# Substitutions in a nanobody directed at a bacterial Roadblock/LC7 family protein

The surface covered by the starting nanobody comprised a loop and an adjoining strand of the target, a bacterial Roadblock/LC7 family protein. Acidic and hydrophobic side chains were interspersed along this stretch, with arginines nearby.

Target sequence: MSFRAHLEQVCRSVDGAVACSLMGMDGIEIDTHLTGEGDVADVRSLLVEYSGVLRSAREAAEAHEAGGVAEVAIATDKLLAVARQVSPEYFMVVALTPGGNLGKARYLLRVTAPKLEEEL

Starting binder sequence: EVQLVESGGGLVQAGGSLRLSCAASGFTFRIALLDWYRQAPGKQRVVVASIYPGGGTDYSNSVKGRFTISRDNAKNTVYLQMNSLKPEDTAVYYCAATVRVAPYKSGRYWGQGTQVTVSS

A model of the two together, with the target as the first chain:
């Protein structure tokens, strides 16, 4: 199954999905699926900016010997985003409308991340 | 040194076709995110098509169904096939690449652009 197919399946499986992306810690999108939902005009650019947040979280955890970072969630008025580390170099992020099911999104990322790692 | 060199622009009548090419060098092409942008006179430069390292593609609504982005990793070349051209497609078209420049850091690079003029 391709990266795009996995990302599409995550989006189909959770209410309120706006986007799902597999992205490098360098901010390069390996692939991104957009559903067309949501009120954020440039959700791709926003998620790329969120790669910097994940990188900062990893640096902070390392500096304080807290171990690795598994996930980060960011909620704004118009968008819920949850990112999950896939490998040392890559992470997944799913974006939802504010009413979206964040708990299911976190679960889907947890079960999907190993599948994407196999394809890297 | 990163280089992107566009070619294939020119003057064409409405309804016609053009194929733009962008030859790339100086980076690992197969893992780069590649885009075509365009800039009409007096307007902002805007993305028209993207092709991800994972093989997925996206198009702006104004070109969807008429333009096709593709990549040839063996030739380090990205293409934009432009069909059913309209006068509003008149613009300078730019190739752009987002590439890894360091661990956890990417850079975006641009070609010089190629003029496309669509006469009515």
């Amino acid at each position: 199954m391709s990266f795009r197919a996995h990302l599409e399946q995550v989006c189909r499986s959770v209410d309120g999905a706006v986007a799902c992306s597999l992205m490098g810690m360098d901010g390069i999108e390996i692939d991104t699926h957009l559903t067309g939902e949501g009120d954020v005009a440039d959700v791709r650019s926003l998620l790329v900016e969120y790669s910097g947040v994940l990188r900062s979280a990893r640096e902070a955890a390392e500096a304080h010997e807290a171990g690795g970072v598994a996930e980060v969630a960011i909620a704004t008025d118009k968008l819920l985003a949850v990112a999950r580390q896939v490998s040392p170099e890559y992470f997944m992020v799913v974006a939802l409308t504010p009413g979206g099911n964040l708990g299911k999104a976190r679960y889907l990322l947890r079960v999907t991340a190993p599948k994407l790692e196999e394809e890297l | 040194e990163v280089q992107l060199v566009e070619s294939g622009g020119g003057l064409v009548q409405a309804g016609g076709s053009l194929r733009l090419s962008c030859a790339a060098s100086g980076f690992t092409f197969r893992i780069a995110l590649l885009d075509w942008y365009r800039q009409a006179p007096g307007k902002q430069r805007v993305v028209v098509a993207s092709i991800y390292p994972g093989g997925g593609t996206d198009y702006s609504n104004s070109v969807k169904g008429r333009f096709t982005i593709s990549r040839d990793n063996a030739k380090n070349t990205v293409y934009l096939q432009m069909n059913s051209l309209k006068p509003e497609d008149t613009a300078v078209y730019y190739c752009a690449a987002t590439v890894r420049v360091a661990p956890y850091k990417s850079g975006r690079y641009w070609g010089q652009g190629t003029q496309v003029t669509v006469s009515s």

Residues were numbered sequentially along each chain, without an antibody numbering scheme. The binder's CDR2 loop lay against the target strand from Ile30 to Thr32, while CDR3 met target Met25, Asp26 and Ile28. All structures and binding effects were computed rather than measured, and may be mistaken.

## 1. Thr98Ile

The Thr98Ile variant's engagement with the target was predicted to weaken. In CDR3, Thr98 had only grazed target Ile28, and the variant could not be placed reliably on the target. Isoleucine replaces a hydroxyl with a larger nonpolar group, but so marginal a contact did not explain the loss.

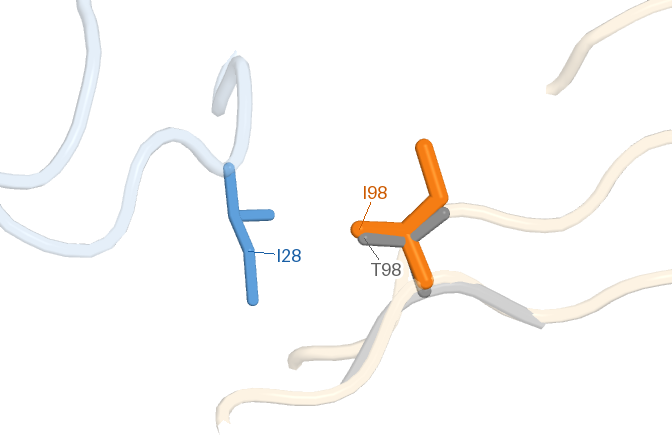
Thr98Ile overlaid on the earlier pose beside target Ile28, with the old side chain gray, the new one orange and target residues blue. Only one of the repeated predictions is pictured each time, with dashes for its possible hydrogen bonds; the description keeps to bonds found in a majority of the models.

## 2. Arg100Phe

Predicted affinity following Arg100Phe turned out much lower. Arg100 in CDR3 had formed a salt bridge with target Asp26, which a neutral phenyl ring cannot reproduce. No dependable binding arrangement emerged, suggesting that the charge pair helped to anchor the loop.

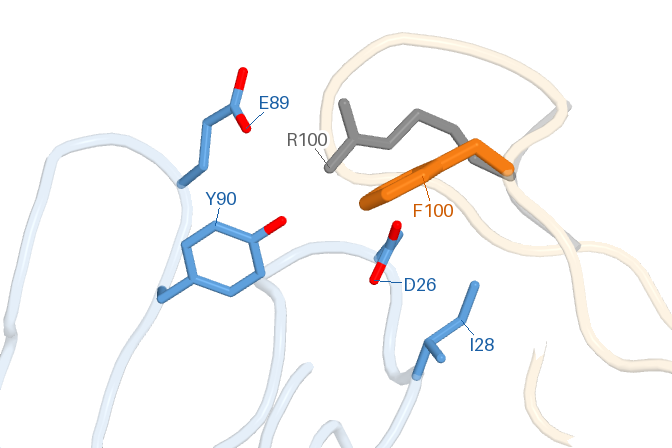
Arg100Phe overlaid on the earlier pose, with target Asp26, Ile28, Glu89 and Tyr90.

## 3. Arg100Trp

When Arg100Trp was introduced into the running best, modelled binding was greatly weakened. The salt bridge to target Asp26 was again removed, and the binder's placement was uncertain. Two aromatic replacements now suggested that ring surface could not stand in for positive charge here.

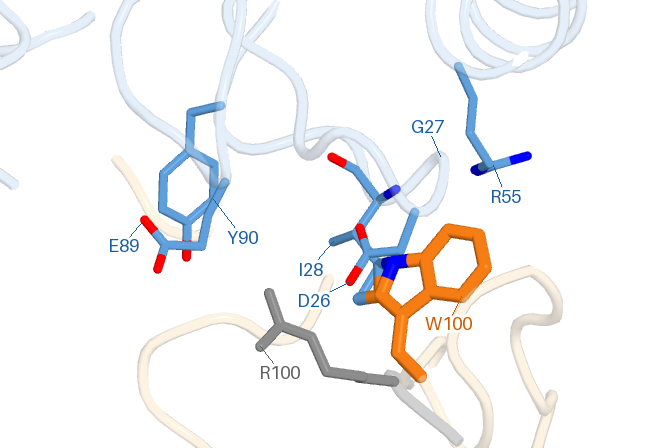
Arg100Trp near target Asp26, Ile28, Arg55, Glu89 and Tyr90.

## 4. Asp58Trp

Carrying Asp58Trp, the binder formed a predicted interaction far weaker than that of the running best. Asp58 in CDR2 had made only glancing contact with target Arg4, Thr32 and Leu34. The variant had no reliable pose, possibly because the bulky indole did not fit among these residues.

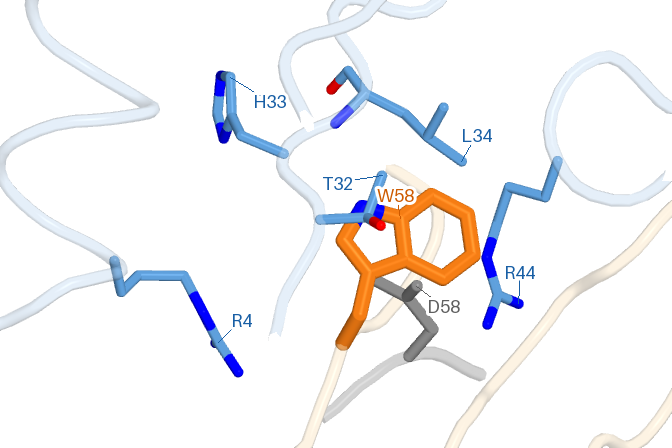
Asp58Trp with target Arg4, Thr32, His33, Leu34 and Arg44.

## 5. Val99Phe

Against the running best, the Val99Phe variant lost heavily on predicted affinity. Val99 in CDR3 had brushed target Ile28, and no trustworthy complex was obtained with phenylalanine. The larger side chain may have disturbed the loop beside binder Arg100, although the contacts did not establish this.

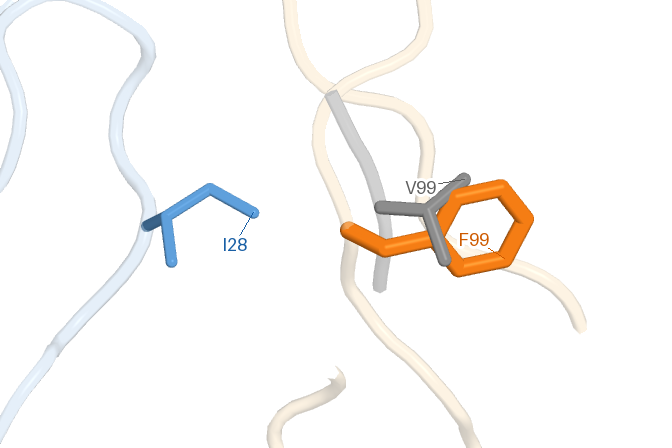
Val99Phe beside target Ile28.

## 6. Tyr104Lys

With Tyr104Lys, the binder was predicted to hold the target much less firmly. Tyr104 in CDR3 had rested against target Met25 and Arg55, with its backbone hydrogen-bonded to the latter. The variant's position was unresolved; losing the ring and bringing a positive charge near an arginine could both have contributed.

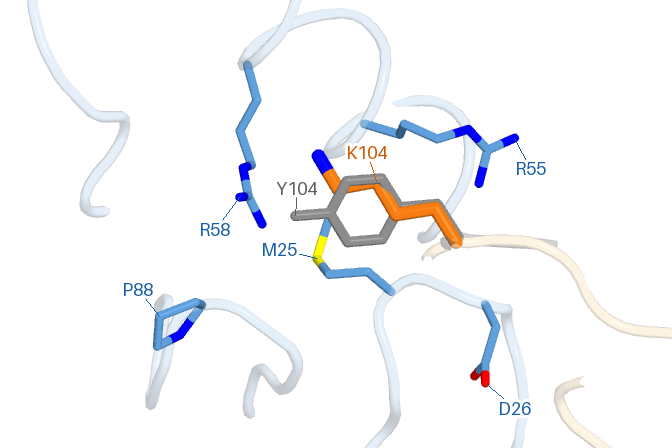
Tyr104Lys overlaid on the earlier pose, with target Met25, Arg55 and Arg58.

## 7. Tyr52Arg

The Tyr52Arg variant's engagement with the target was expected to fade. Tyr52 in CDR2 had lain across target Glu29, Ile30, Asp31, Thr32 and Arg44, also hydrogen-bonding to Arg44. Arginine gave no convincing pose despite the nearby acidic residues, suggesting that the flat ring mattered more than added positive charge.

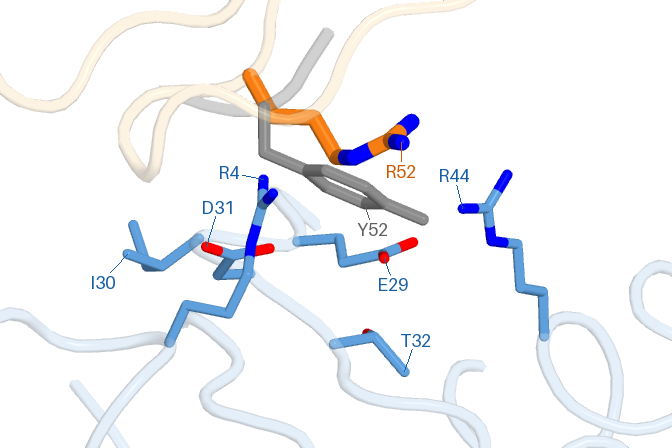
Tyr52Arg with target Glu29, Ile30, Asp31, Thr32 and Arg44.

## 8. Thr57Ser

Computed affinity following Thr57Ser turned out higher, and the variant replaced the starting design as the running best. This CDR2 residue made only faint contact with target Arg4 both before and after. Serine kept the hydroxyl and shed a methyl group, but the contacts did not account for the gain.

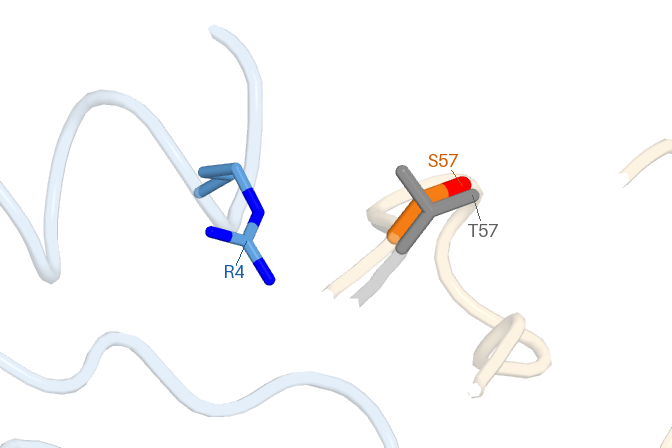
Thr57Ser beside target Arg4.

## 9. Gly55Tyr

Introducing Gly55Tyr into the running best sharply weakened predicted binding. Gly55 in CDR2 had scarcely reached target Asp31, and the tyrosine variant could not be positioned with confidence. Glycine permits backbone angles that other residues disfavor, so it may have served to shape the turn.

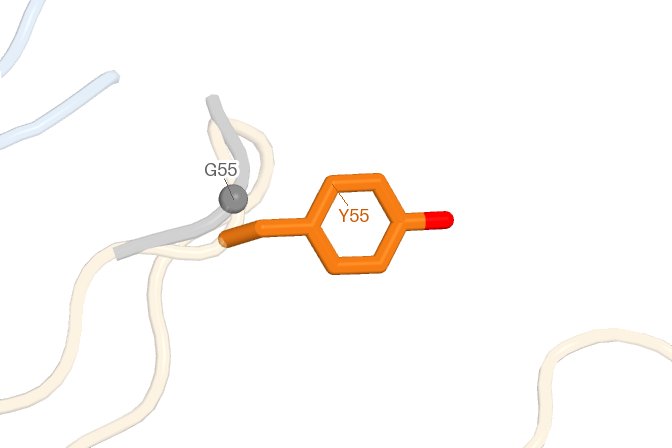
Gly55Tyr, with no target residue close enough to be drawn.

## 10. Tyr104Val

Carrying Tyr104Val, the binder formed a much weaker modelled interaction than the running best did. Valine lost the packing against target Met25 and the backbone hydrogen bond to target Arg55, which it only skimmed. Binder Ser106 also lost its hydrogen bond to the backbone of target Asp26, and binder Arg108 approached the like-charged target Arg44. A short hydrophobic side chain apparently could not fill the ring's place.

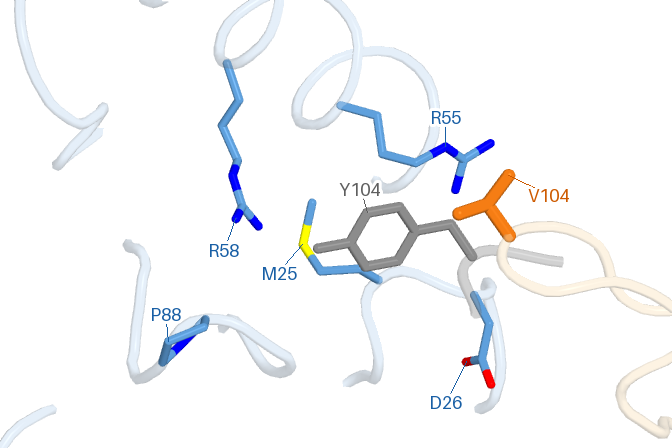
Tyr104Val with target Met25, Asp26, Arg55, Arg58 and Pro88.

## 11. Tyr104Arg

Against the running best, the Tyr104Arg variant lost by a wide margin on computed affinity. Tyrosine's contacts with target Met25 and Arg55 gave way to an uncertain pose. As with lysine, a flexible cation seemed a poor replacement for a ring beside the target's arginines.

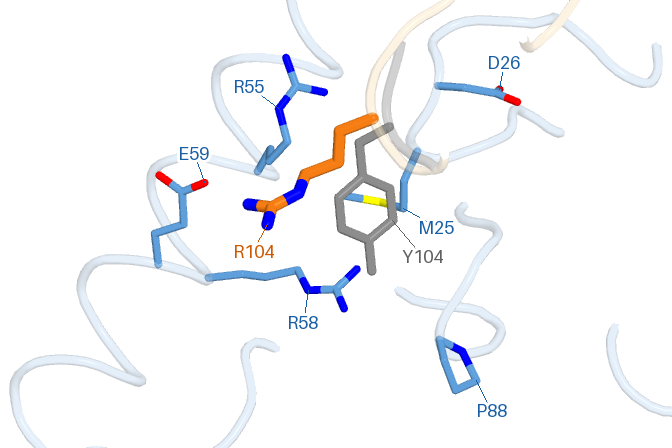
Tyr104Arg overlaid on the earlier pose, with target Met25, Arg55, Arg58 and Glu59.

## 12. Gly55His

With Gly55His, the binder was expected to hold the target less firmly. Histidine, like glycine, made only marginal contact with target Asp31, so the contacts offered no explanation. The penalty was smaller than with tyrosine, but again consistent with a turn that preferred glycine.

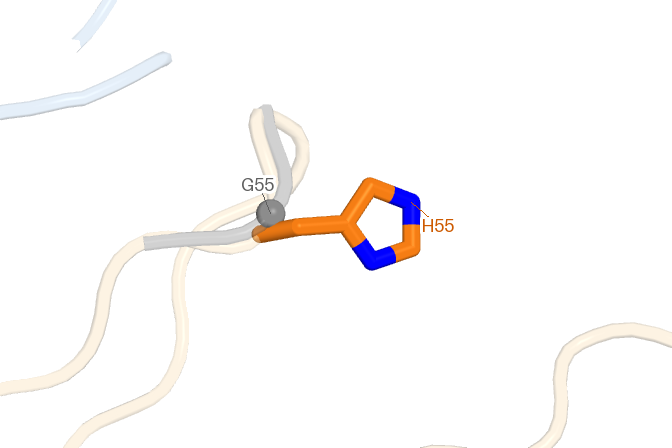
Gly55His, with no target residue near enough to appear.

## 13. Tyr52Leu

The Tyr52Leu variant's predicted engagement with the target fell steeply. Tyrosine had covered target Glu29 through Thr32 and hydrogen-bonded to target Arg44, whereas leucine yielded no reliable complex. Together with round 7, this suggested that the largely polar patch suited a broad ring bearing a hydroxyl.

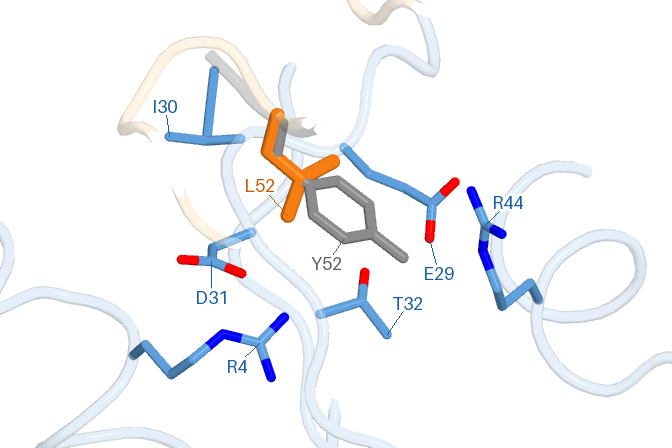
Tyr52Leu overlaid on the earlier pose, with target Glu29 through Thr32, Arg4 and Arg44.

## 14. Asp58Ser

Predicted affinity following Asp58Ser was higher, and the substitution was carried forward with Thr57Ser. In the Thr57Ser design, Asp58 had formed a salt bridge with target Arg4. Serine gave this up and lightly touched target Arg44, while the backbone of binder Ser57 gained a hydrogen bond to target Arg4. Given the tryptophan result, a small neutral residue seemed to fit best, perhaps because it is cheaper to desolvate than a carboxylate.

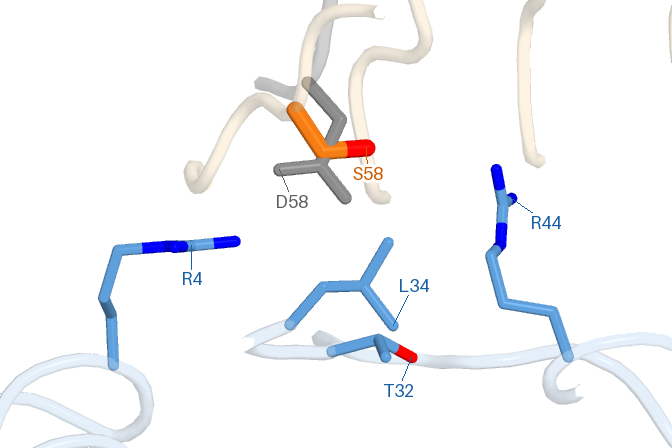
Asp58Ser with target Arg4, Thr32, Leu34 and Arg44.

## 15. Tyr104Phe

When Tyr104Phe was introduced, modelled binding improved, and the variant became the running best. Tyrosine had contacted target Met25 and Arg55, with hydrogen bonds to target Arg55 and, by this round, Arg58. Phenylalanine lacked those bonds and sat against target Met25 and Glu89. Of the replacements tried here, it alone kept an aromatic ring, which appeared to be the important feature.

Elsewhere, binder Val47 gained packing against target Val40 and Ala41, as did binder Ser58 against target Leu34. Binder Tyr52 ceased to pack against target Ile30 and Arg44, and binder Ser57 lost its bond to target Arg4. The gain may therefore have reflected adjustment across the interface.

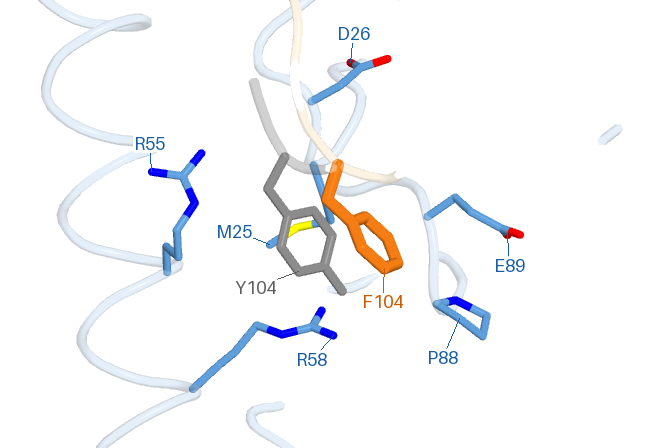
Tyr104Phe with target Met25, Arg55, Arg58 and Glu89.

## 16. Ser106Gly

Carrying Ser106Gly, the binder formed a predicted interaction far weaker than that of the running best. Ser106 in CDR3 had packed against target Ile28 and hydrogen-bonded to the backbone of target Asp26 through both its hydroxyl and its main chain. Glycine kept only the main-chain bond. The pose shifted, and binder Tyr52 regained target Ile30, but binder Val47 and Ser58 lost their packing. The serine side chain probably helped hold the binder in register.

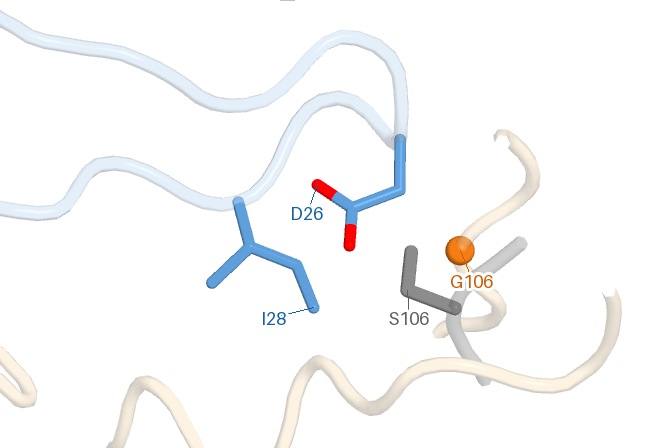
Ser106Gly with target Asp26 and Ile28.

## 17. Thr98Asn

Against the running best, the Thr98Asn variant lost substantially on predicted affinity. Where threonine had grazed target Ile28, asparagine packed against Ile28 and Glu29 and hydrogen-bonded to the Glu29 backbone.

However, the binder moved. Its Tyr52 lost packing with target Glu29 and Asp31, and its Pro53 slid from target Ile30 to Asp31. New contacts from binder Leu33 to target Glu29 and from the binder Lys105 backbone to target Tyr90 apparently did not compensate for displacing CDR2.

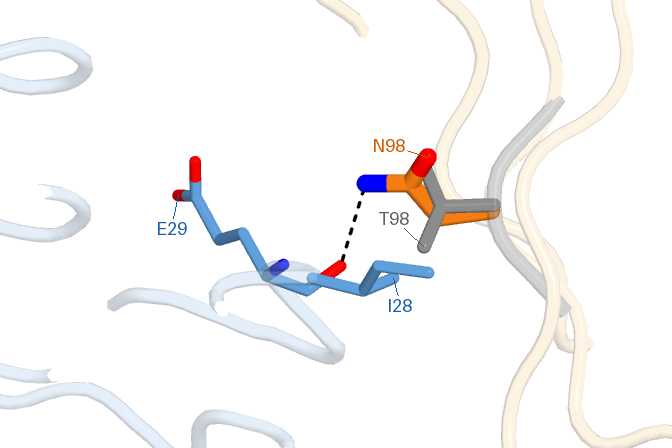
Thr98Asn with target Ile28 and Glu29, the earlier binder overlaid on the new pose.

## 18. Gly54Leu

With Gly54Leu, the binder was predicted to hold the target less firmly. Leucine preserved this CDR2 position's main-chain hydrogen bond with target Ile30 and added packing against target Phe3 and Ile30. The backbone of binder Gly56, however, lost its hydrogen bond to target Asp31, suggesting that disturbing the turn cost more than the hydrophobic contact returned.

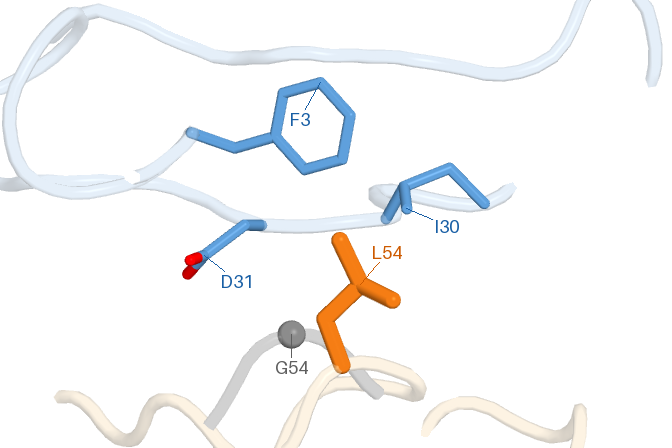
Gly54Leu with target Phe3, Ile30 and Asp31.

## The final design and the target's preferences

The overall best design carried Thr57Ser + Asp58Ser + Tyr104Phe. It was predicted to bind far better than the starting design, with a confidently modelled interface.

Final binder sequence: EVQLVESGGGLVQAGGSLRLSCAASGFTFRIALLDWYRQAPGKQRVVVASIYPGGGSSYSNSVKGRFTISRDNAKNTVYLQMNSLKPEDTAVYYCAATVRVAPFKSGRYWGQGTQVTVSS

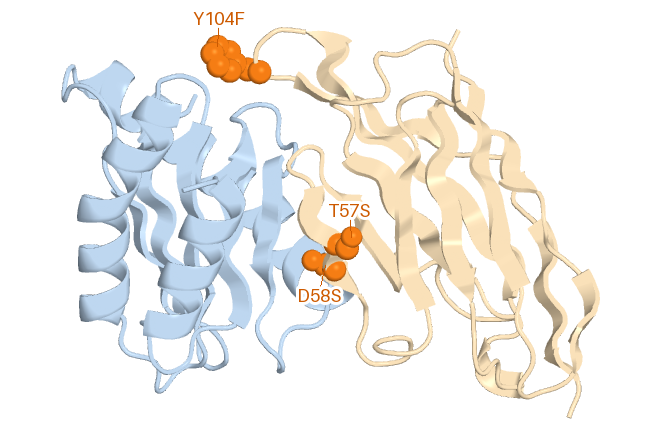
The final complex, with the target pale blue, the binder pale orange and side chains that differ from the start as orange spheres.

In this model, target Arg44 formed a salt bridge with binder Asp35 and a hydrogen bond with binder Ser50, although the like-charged binder Arg108 lay close. Binder Val47, Tyr59, Asn61 and Lys64 engaged the target from Gly38 to Ala41.

In the binder's CDR3, the predictions favored arginine at 100 to pair with target Asp26, an aromatic ring at 104 (preferably phenylalanine) against target Met25, and serine at 106 to bond with the target backbone. In CDR2, they favored tyrosine at 52 across the target strand, glycines at 54 and 55 in the turn, and small, neutral serines at 57 and 58.

They disfavored added bulk at binder positions 54, 55, 58 and 99, aromatic rings at 100, cationic or aliphatic replacements at 52 and 104, and either tested replacement of Thr98. Extra local contacts brought no predicted benefit when they came with a shifted pose or a lost hydrogen bond to the target strand.